# A nanobody against a DUF2190 family protein

The target was a DUF2190 family protein from unclassified Candidatus Hydrogenedentes, possibly a single domain of it. Its site spanned strands and loops, including a glycine-rich stretch near the N-terminus and a mix of hydrophobic and charged side chains. The structures and binding effects described here, however plausible, were computed and not measured.

Target sequence: MAFGAMGGPISGLIITCKTPDTGTVALEAGDAVKLTGDYEISNAFAEGDRVFGEAMADCAENGAAVPVRVRGVCVFRYSGTAPAVDGVSGVTPSTEAGRVLVADTSAARGLAVKVNPEAGTVEVLL

Starting nanobody: EVQLVESGGGLVQAGGSLRLSCVASGISISTRDMAWYRQPPGNERDWVATILIDGTFYADSVKGRFTVSRDNAKNTLYLQMNSLEPEDTATYYCWDFRTKIWGQGTLVTVSS

Predicted complex (target, then binder):
Amino acid sequence: MAFGAMGGPISGLIITCKTPDTGTVALEAGDAVKLTGDYEISNAFAEGDRVFGEAMADCAENGAAVPVRVRGVCVFRYSGTAPAVDGVSGVTPSTEAGRVLVADTSAARGLAVKVNPEAGTVEVLL
Amino acid sequence: EVQLVESGGGLVQAGGSLRLSCVASGISISTRDMAWYRQPPGNERDWVATILIDGTFYADSVKGRFTVSRDNAKNTLYLQMNSLEPEDTATYYCWDFRTKIWGQGTLVTVSS
């Protein structure tokens, strides 16, 4: 009998999104992204943005297709000091591209379910 | 502790094929989203492919030539590389989305 780790994705919803037609694109797998238009996503957050999903591929090209996990357990890199799972907090964008903060504000999305301090990541059910 | 160990690299002529292996320990590969990356000499790592529990995705440069698969009984991820080109020369790495852990890499050299 093999032991598995707690949690992790069993399944999720992946949709094809696109990068913006203009500007700098520097997307990495595992980045949090926002929705900026019809299936358009970006990891460059501004105040008031919300997390839409997790990029499942790197991409540096404009107008290019990228798979994005929008439901299920995502694994995001967080900014700052390690947060804690409190049963109520989700994530909001960080000022660092593609990263998140654990928060319990109205702008937060999902529910944080595990923090991995050594990896600098939080697992979030969207 | 999670470890990923790549193997199967080597020298191959253009138009040839290789199959790379990534043997995992400390996790069950059957339940993991994983990816292959490659690092050409003197360049940054490039994404090659992602394998999810229920889907696979490929970089445009390898689509139709490379296939990712897994063998749950051997806890091993594979990358089948066909119709190899000199531009495919790189060190190939597997990567686990959850832990963000890399393997040590395996070198593939494609001669013209």
């Amino acid at each position: 009998m093999a032991f598995g780790a707690m949690g992790g994705p069993i399944s999720g919803l992946i949709i094809t999104c696109k990068t913006p037609d203009t500007g700098t694109v520097a997307l990495e797998a595992g980045d949090a992204v926002k929705l900026t238009g019809d299936y358009e996503i970006s990891n460059a957050f501004a105040e008031g943005d919300r997390v839409f999903g997790e990029a499942m591929a790197d991409c540096a090209e404009n107008g290019a297709a990228v798979p994005v996990r929008v439901r299920g357990v995502c694994v995001f890199r967080y900014s700052g000091t390690a947060p804690a799972v409190d049963g109520v907090s989700g994530v909001t964008p960080s000022t660092e591209a593609g990263r998140v903060l654990v928060a319990d504000t109205s702008a937060a999305r999902g529910l944080a379910v595990k923090v991995n301090p050594e990896a600098g990541t939080v697992e979030v059910l969207l | 502790e999670v470890q990923l160990v790549e193997s199967g690299g080597g020298l191959v002529q253009a138009g040839g094929s290789l199959r790379l292996s990534c043997v995992a320990s400390g996790i069950s590969i059957s339940t993991r989203d994983m990816a292959w990356y490659r690092q050409p000499p003197g360049n940054e790592r490039d994404w090659v492919a992602t394998i999810l529990i229920d889907g696979t995705f490929y970089a445009d440069s390898v689509k139709g030539r490379f296939t990712v698969s897994r063998d749950n009984a051997k806890n091993t991820l594979y990358l089948q590389m066909n119709s190899l080109e000199p531009e495919d020369t790189a060190t190939y790495y597997c990567w686990d989305f959850r832990t963000k852990i890399w393997g040590q890499g395996t070198l593939v050299t494609v001669s013209s």

Numbering is sequential along each chain and follows no antibody scheme. All three CDRs of the starting binder met the target, as did framework residues Tyr37 and Trp47. Each trial mutated the parent, meaning the best binder up to that point.

## Trial 1: Phe97→Leu

Phe97 in CDR3 rested against target Ala29 and Met56. With Phe97→Leu, the binder was expected to bind less tightly, and the parent was kept. The complex could not be modelled reliably. Leucine is also hydrophobic, but may have been a poor substitute for the broad, flat ring.

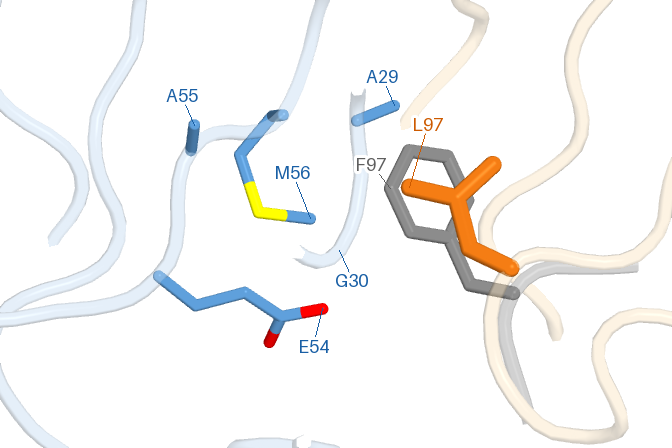
Phe97→Leu near target Ala29 and Met56, with the old side chain gray, the new one orange and target residues blue. Dashes in these pictures mark polar contacts in a single prediction; some don't hold up in repeat predictions, and the text doesn't count them.

## Trial 2: Phe57→Ile/Arg98→Ser

Phe57 in CDR2 lay against target Ile14 and Pro67. Arg98 in CDR3 hydrogen-bonded to the backbone of target Met6 and Gly7 and formed a salt bridge with Glu123, close to the like-charged Lys114. Introducing both mutations lowered the predicted affinity, so neither was retained. No dependable binding mode emerged, and either smaller side chain could have been responsible.

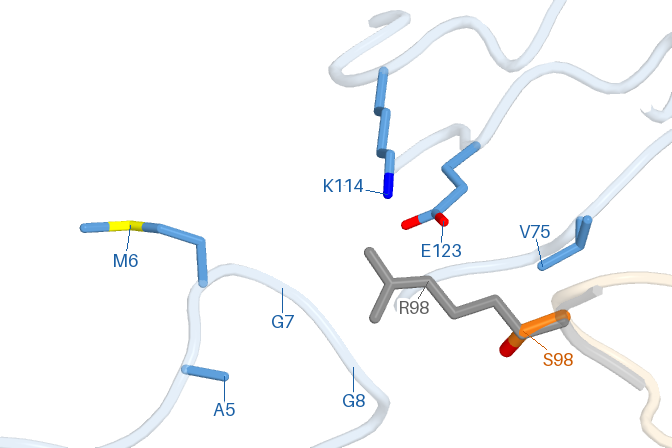
Arg98→Ser with target Met6, Gly7, Lys114 and Glu123.

## Trial 3: Lys100→Arg

Lys100 in CDR3 hydrogen-bonded to the backbone of target Val75 and touched Thr121, near the positive Arg77. Compared with the parent, Lys100→Arg produced tighter predicted binding and was carried forward. Arginine preserved those interactions and also reached target Ala119. Its broader tip probably covered more surface at the same charge.

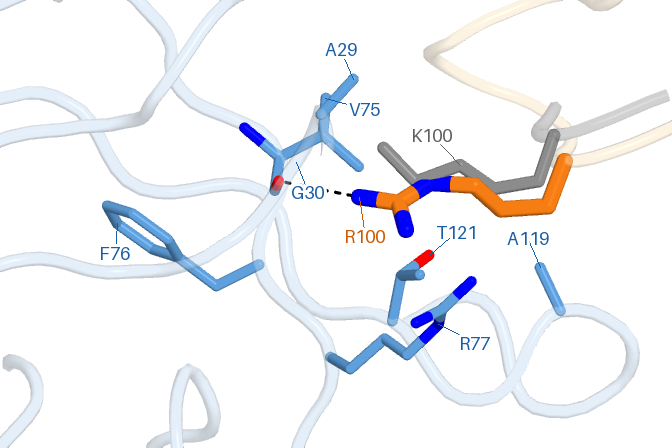
Lys100→Arg with target Val75, Arg77, Ala119 and Thr121.

## Trial 4: Thr31→Phe/Met34→Phe

In CDR1, Thr31 sat against target Pro9, while Met34 made no lasting target contact. The modelled effect of this pair was a tighter hold, and both entered the parent. Phe31 only grazed target Ile10, Phe34 stayed clear of the target, and binder Asp33 lost a contact with target Met56. These contacts did not explain the gain.

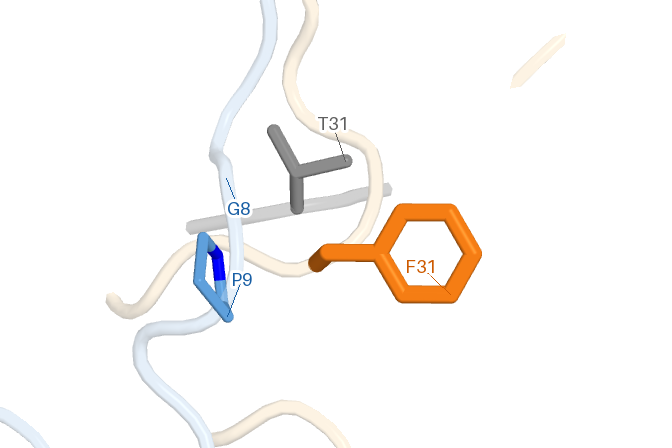
Thr31→Phe with target Gly8 and Pro9.

## Trial 5: Gly26→Leu/Thr99→Asn

Gly26 in CDR1 had no regular partner on the target, and Thr99 in CDR3 brushed target Asn116 and Ala119. Were the binder to carry this pair, its predicted affinity would fall sharply, so the parent stood. The binder's placement became uncertain. Lost contacts offered little explanation, though either mutation might have disturbed the shape of its loop.

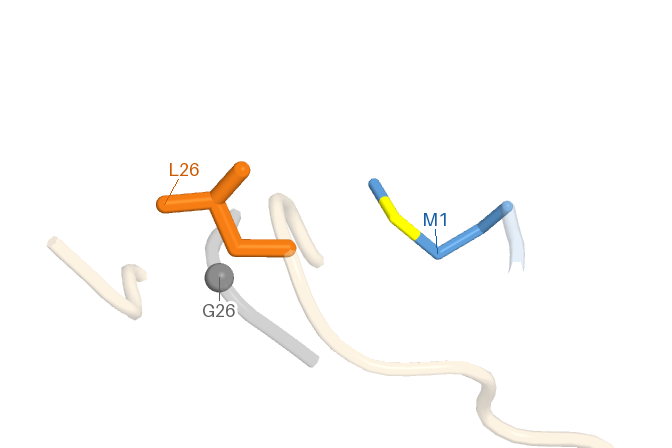
Gly26→Leu with target Met1.

## Trial 6: Phe31→Thr/Arg98→Gly

Phe31 lightly touched target Ile10, while Arg98 engaged the target's Met6 backbone and Glu123. With both mutations, the binder was expected to bind far less tightly, and they were discarded. No reliable complex was obtained. Glycine removes the side chain and frees the backbone, which may have unsettled CDR3, but the return to Thr31 could also have contributed.

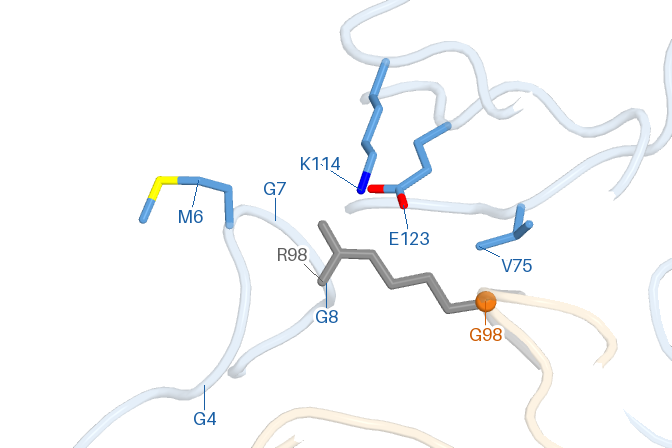
Arg98→Gly with target Met6, Lys114 and Glu123.

## Trial 7: Ser30→Asn/Asp33→Tyr

In CDR1, Ser30 had no persistent target contact, and Asp33 formed a salt bridge with target Arg69. Introducing the pair greatly lowered the predicted affinity, leaving the parent unchanged. Asn30 hydrogen-bonded to the backbone of target Ala2, and Tyr33 lay against target Pro9, Met56 and Arg69, hydrogen-bonding to the last. The added contacts may not have compensated for the lost charge pairing, although neither mutation was tested alone.

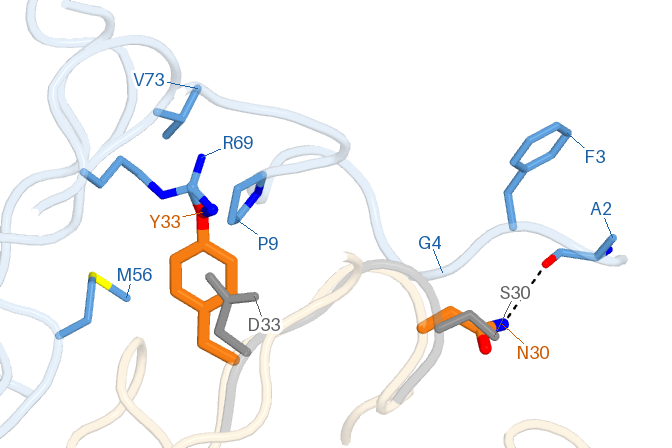
Ser30→Asn/Asp33→Tyr with target Ala2, Pro9, Met56 and Arg69.

## Trial 8: Leu52→Ala

Leu52 in CDR2 leaned on target Ile14. Relative to the parent, Leu52→Ala gave tighter computed binding and was adopted. Alanine only skimmed target Ile14, Met56 and Arg69, but other binder residues gained contacts. Asp33 met target Met56 again, and Asp54 reached target Gly12 and hydrogen-bonded to the Leu13 backbone. Removing bulk probably let CDR2 settle closer.

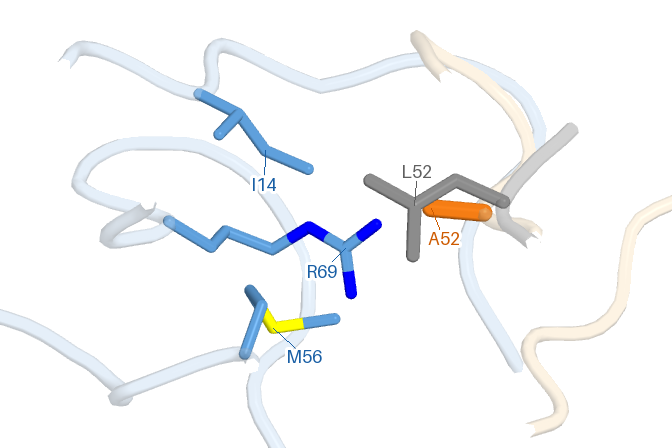
Leu52→Ala with target Ile14, Met56 and Arg69.

## Trial 9: Phe97→Ile/Arg100→Met

Phe97 covered target Ala29 and Met56, while Arg100 bonded to the target's Val75 backbone and touched Ala119 and Thr121. The predicted effect of this change was a much looser hold, and it was dropped. Ile97 left the ring's partners and barely reached target Glu54 and Val75. Met100 contacted target Arg77, Ala119 and Thr121 but made no hydrogen bond. Removing the like charge near Arg77 apparently could not offset these combined losses.

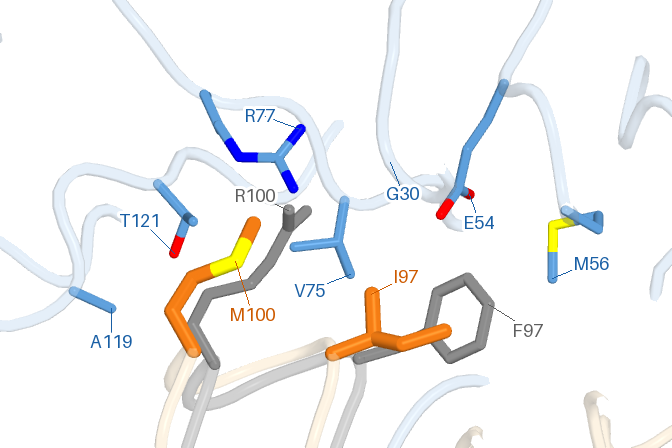
Phe97→Ile/Arg100→Met with target Glu54, Met56, Val75, Arg77 and Thr121.

## Trial 10: Phe31→Ile/Phe57→Leu

In this parent, Phe31 contacted target Phe3 and Ile10, and Phe57 spanned target Ile14 and Pro67. If the binder carried both mutations, its affinity was expected to fall steeply, so neither was kept. Ile31 retained only Ile10, and Leu57 only Pro67. Reduced hydrophobic coverage was a plausible cause, but could not be assigned to one position.

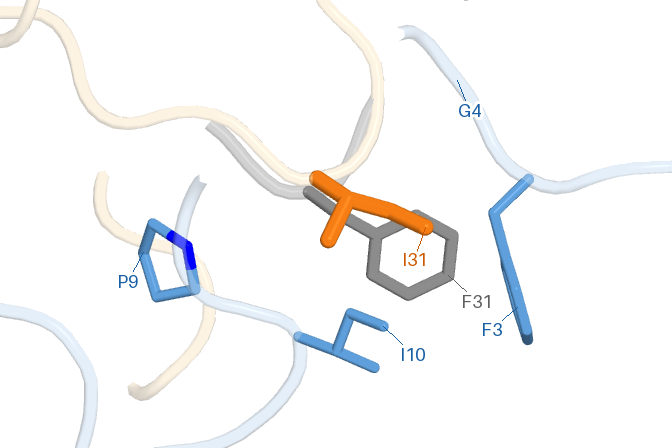
Phe31→Ile with target Phe3 and Ile10.

## Trial 11: Asp54→Tyr/Phe97→Trp

Asp54 in CDR2 touched target Gly12 and Ile14, bonded to the Leu13 backbone and formed a salt bridge with Arg69. Phe97 still lay on target Ala29 and Met56. With this pair, binding was predicted to be far weaker, and the parent remained. The modelling settled on no trustworthy arrangement. Crowding at either position, or loss of the negative charge, could have been the reason.

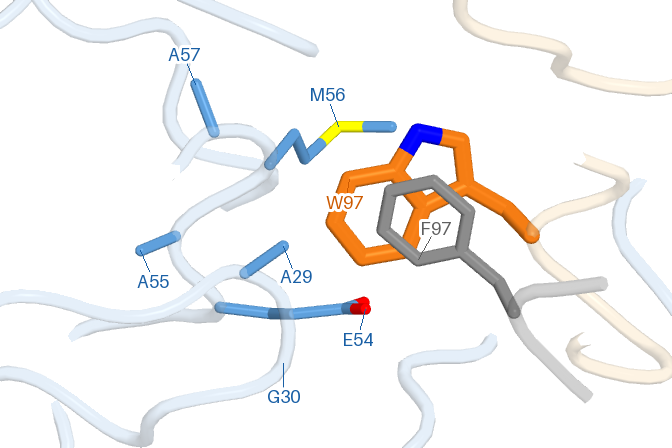
Phe97→Trp with target Ala29, Gly30 and Met56.

## Trial 12: Asp54→Ser

Asp54 linked the target's Leu13 backbone and Arg69 side chain. Introducing Asp54→Ser markedly lowered the predicted affinity, and it was set aside. Serine lost both polar interactions and only brushed target Gly12 and Ile14, while binder Ile53 lost target Ser11. With no added bulk to blame, this suggested that the carboxylate itself anchored CDR2.

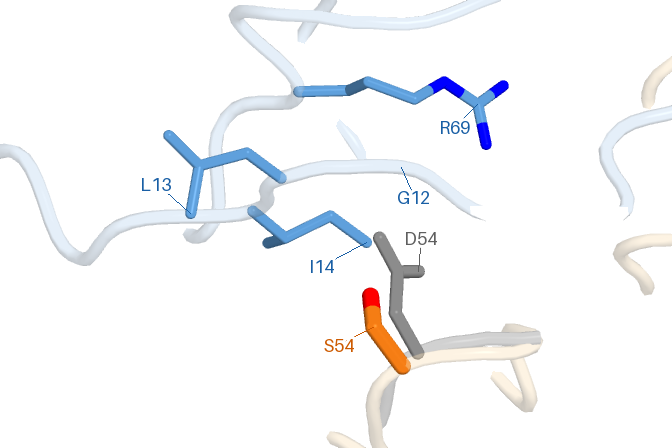
Asp54→Ser with target Gly12, Leu13, Ile14 and Arg69.

## Trial 13: Phe97→Lys

The Phe97 ring faced the nonpolar target residues Ala29 and Met56. Measured against the parent in the model, Phe97→Lys produced much looser predicted binding and was not kept. Lysine lay along target Glu54 and Val75, forming a salt bridge with Glu54 but approaching the positive Arg69. Binder Asp33 lost target Met56, and binder Arg100 lost its bond to target Val75. The new ion pair seemed a poor exchange for the ring's fit.

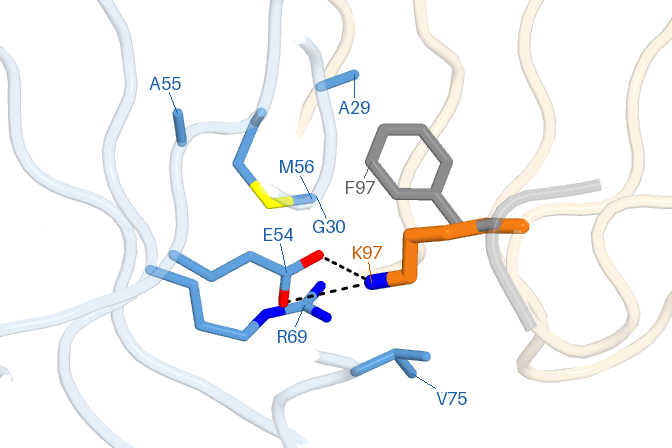
Phe97→Lys with target Ala29, Glu54, Met56, Arg69 and Val75.

## Trial 14: Phe31→Gln/Arg98→Leu

Phe31 touched target Phe3 and Ile10, while Arg98 bonded to the target's Met6 and Gly7 backbone and paired with Glu123. The computed effect was a tighter hold, and both mutations were carried forward. Gln31 kept the Ile10 contact. Leu98 nestled against target Val75 and Glu123, and its backbone hydrogen-bonded to target Thr121. Nonpolar bulk, which serine and glycine lacked, may have replaced the salt bridge, though the gain belonged to the pair.

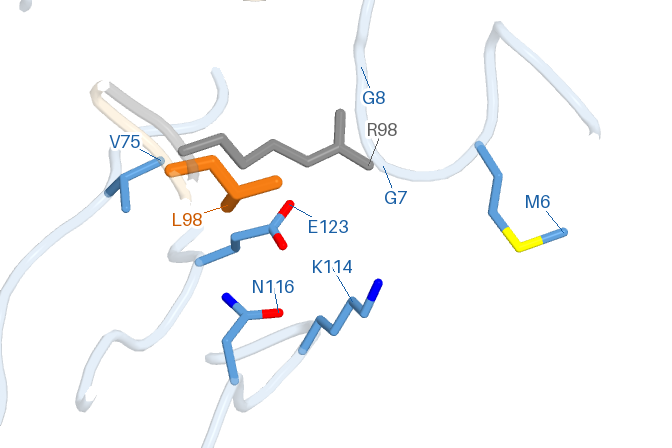
Arg98→Leu with target Met6, Gly7, Val75 and Glu123.

## Trial 15: Ile53→Pro

Ile53 in CDR2 ran along target Pro9, Ile10 and Ser11. Should the binder carry Ile53→Pro, its predicted affinity would hold about steady, so the parent was retained. Proline made faint contact with target Pro9, Ile10 and Arg69, and binder Asp33 came near the like-charged target Glu54. Close packing at position 53 appeared dispensable.

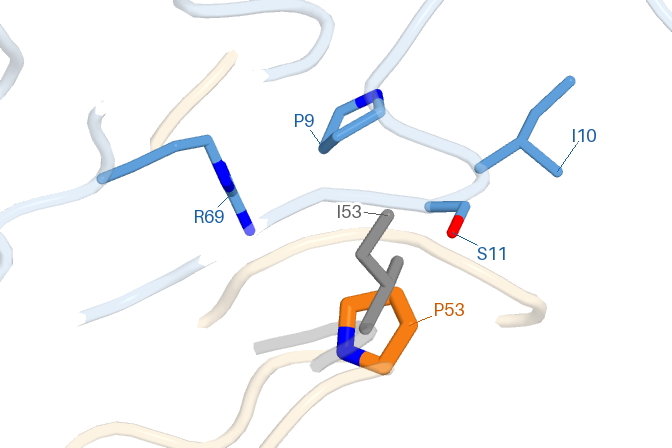
Ile53→Pro with target Pro9, Ile10, Ser11 and Arg69.

## Trial 16: Ser28→Thr

Ser28 in CDR1 made no consistent contact with the target. With Ser28→Thr, the binder was expected to bind about as tightly, and the parent stayed. Threonine likewise found no partner, consistent with a position outside the interface.

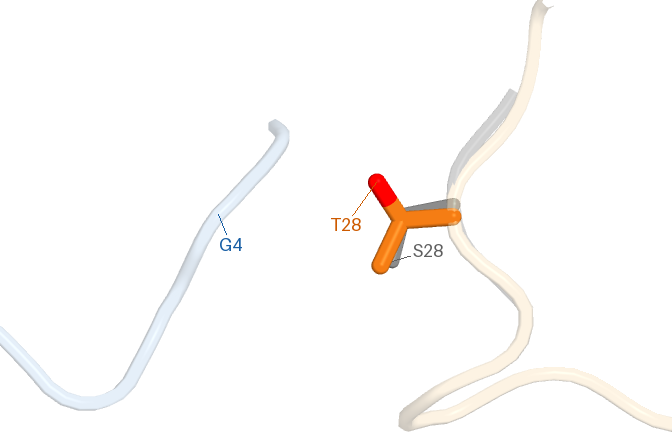
Ser28→Thr with target Gly4.

## Trial 17: Gln31→Ser

Gln31 rested on target Ile10. Introducing Gln31→Ser left the predicted affinity roughly unchanged, and it was not adopted. Serine lightly touched target Gly8, Pro9 and Ile10, suggesting that this parent did not need a long side chain there.

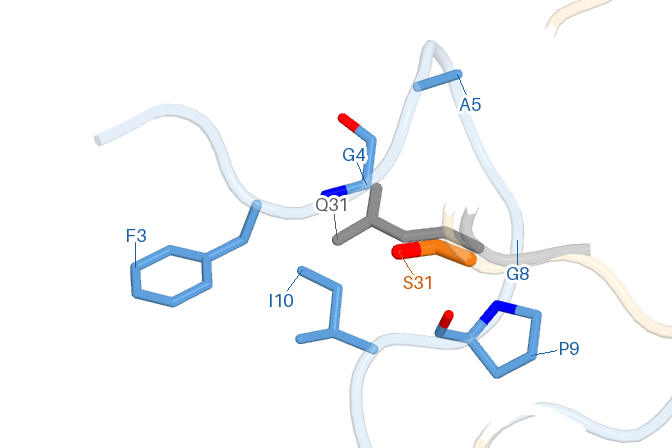
Gln31→Ser with target Gly8, Pro9 and Ile10.

## Trial 18: Asp33→Pro

Asp33 contacted target Met56 and paired with Arg69. Compared with the parent, Asp33→Pro produced far looser predicted binding and was rejected. Proline scarcely reached either residue. Binder Ile53 lost target Pro9 and Ser11, and binder Arg100 met target Arg77 but lost its bond to Val75. As with tyrosine, the missing salt bridge was a likely cause, perhaps compounded here by backbone strain.

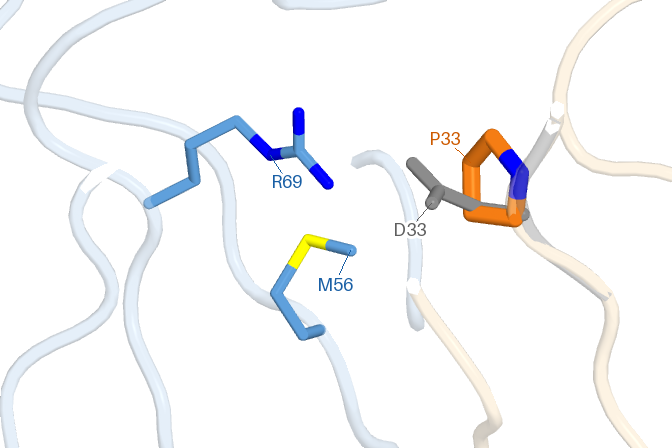
Asp33→Pro with target Met56 and Arg69.

## The resulting design

The best design came from trial 14 and differed from the start by Thr31→Gln/Met34→Phe/Leu52→Ala/Arg98→Leu/Lys100→Arg. It was predicted to bind far more tightly than the starting nanobody, with a confidently modelled interface.

Final nanobody: EVQLVESGGGLVQAGGSLRLSCVASGISISQRDFAWYRQPPGNERDWVATIAIDGTFYADSVKGRFTVSRDNAKNTLYLQMNSLEPEDTATYYCWDFLTRIWGQGTLVTVSS

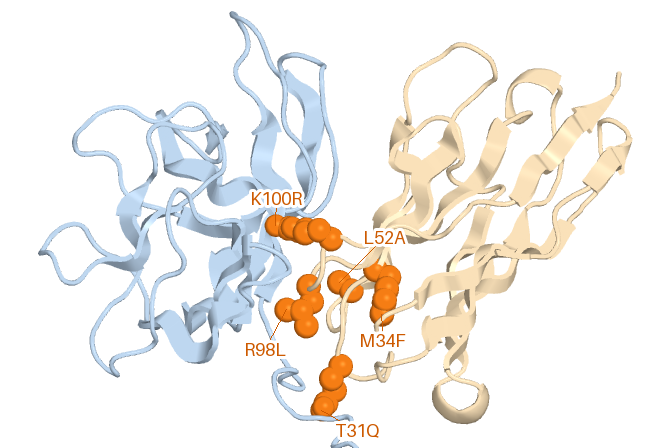
The whole final complex, with the target pale blue, the binder pale orange and side chains that differ from the start as orange spheres.

## What this target wants from a binder

The predictions favored aspartates at binder positions 33 and 54, both paired with target Arg69, and a small residue at 52, which seemed to let Asp54 reach the target backbone. They favored phenylalanine at 97, over target Ala29, Gly30 and Met56, and arginine over lysine at 100, bonding to the backbone of target Gly30 and Val75. Phe57 across target Ile14 and Pro67, and Leu98 against target Val75 and Glu123, were supported only by paired mutations.

Binder Tyr37 and Trp47 at target Asp58, Thr50 at target Met56, and Trp95 at target Ala29 also carried the interface but were never varied. Positions 28, 31 and 53 tolerated the single substitutions tried.

The predictions argued most clearly against neutralizing either aspartate or replacing Phe97, even in return for a new salt bridge. Less certainly, they disfavored very small residues at 98, aliphatic replacements at 57 and loss of the hydrogen-bonding side chain at 100.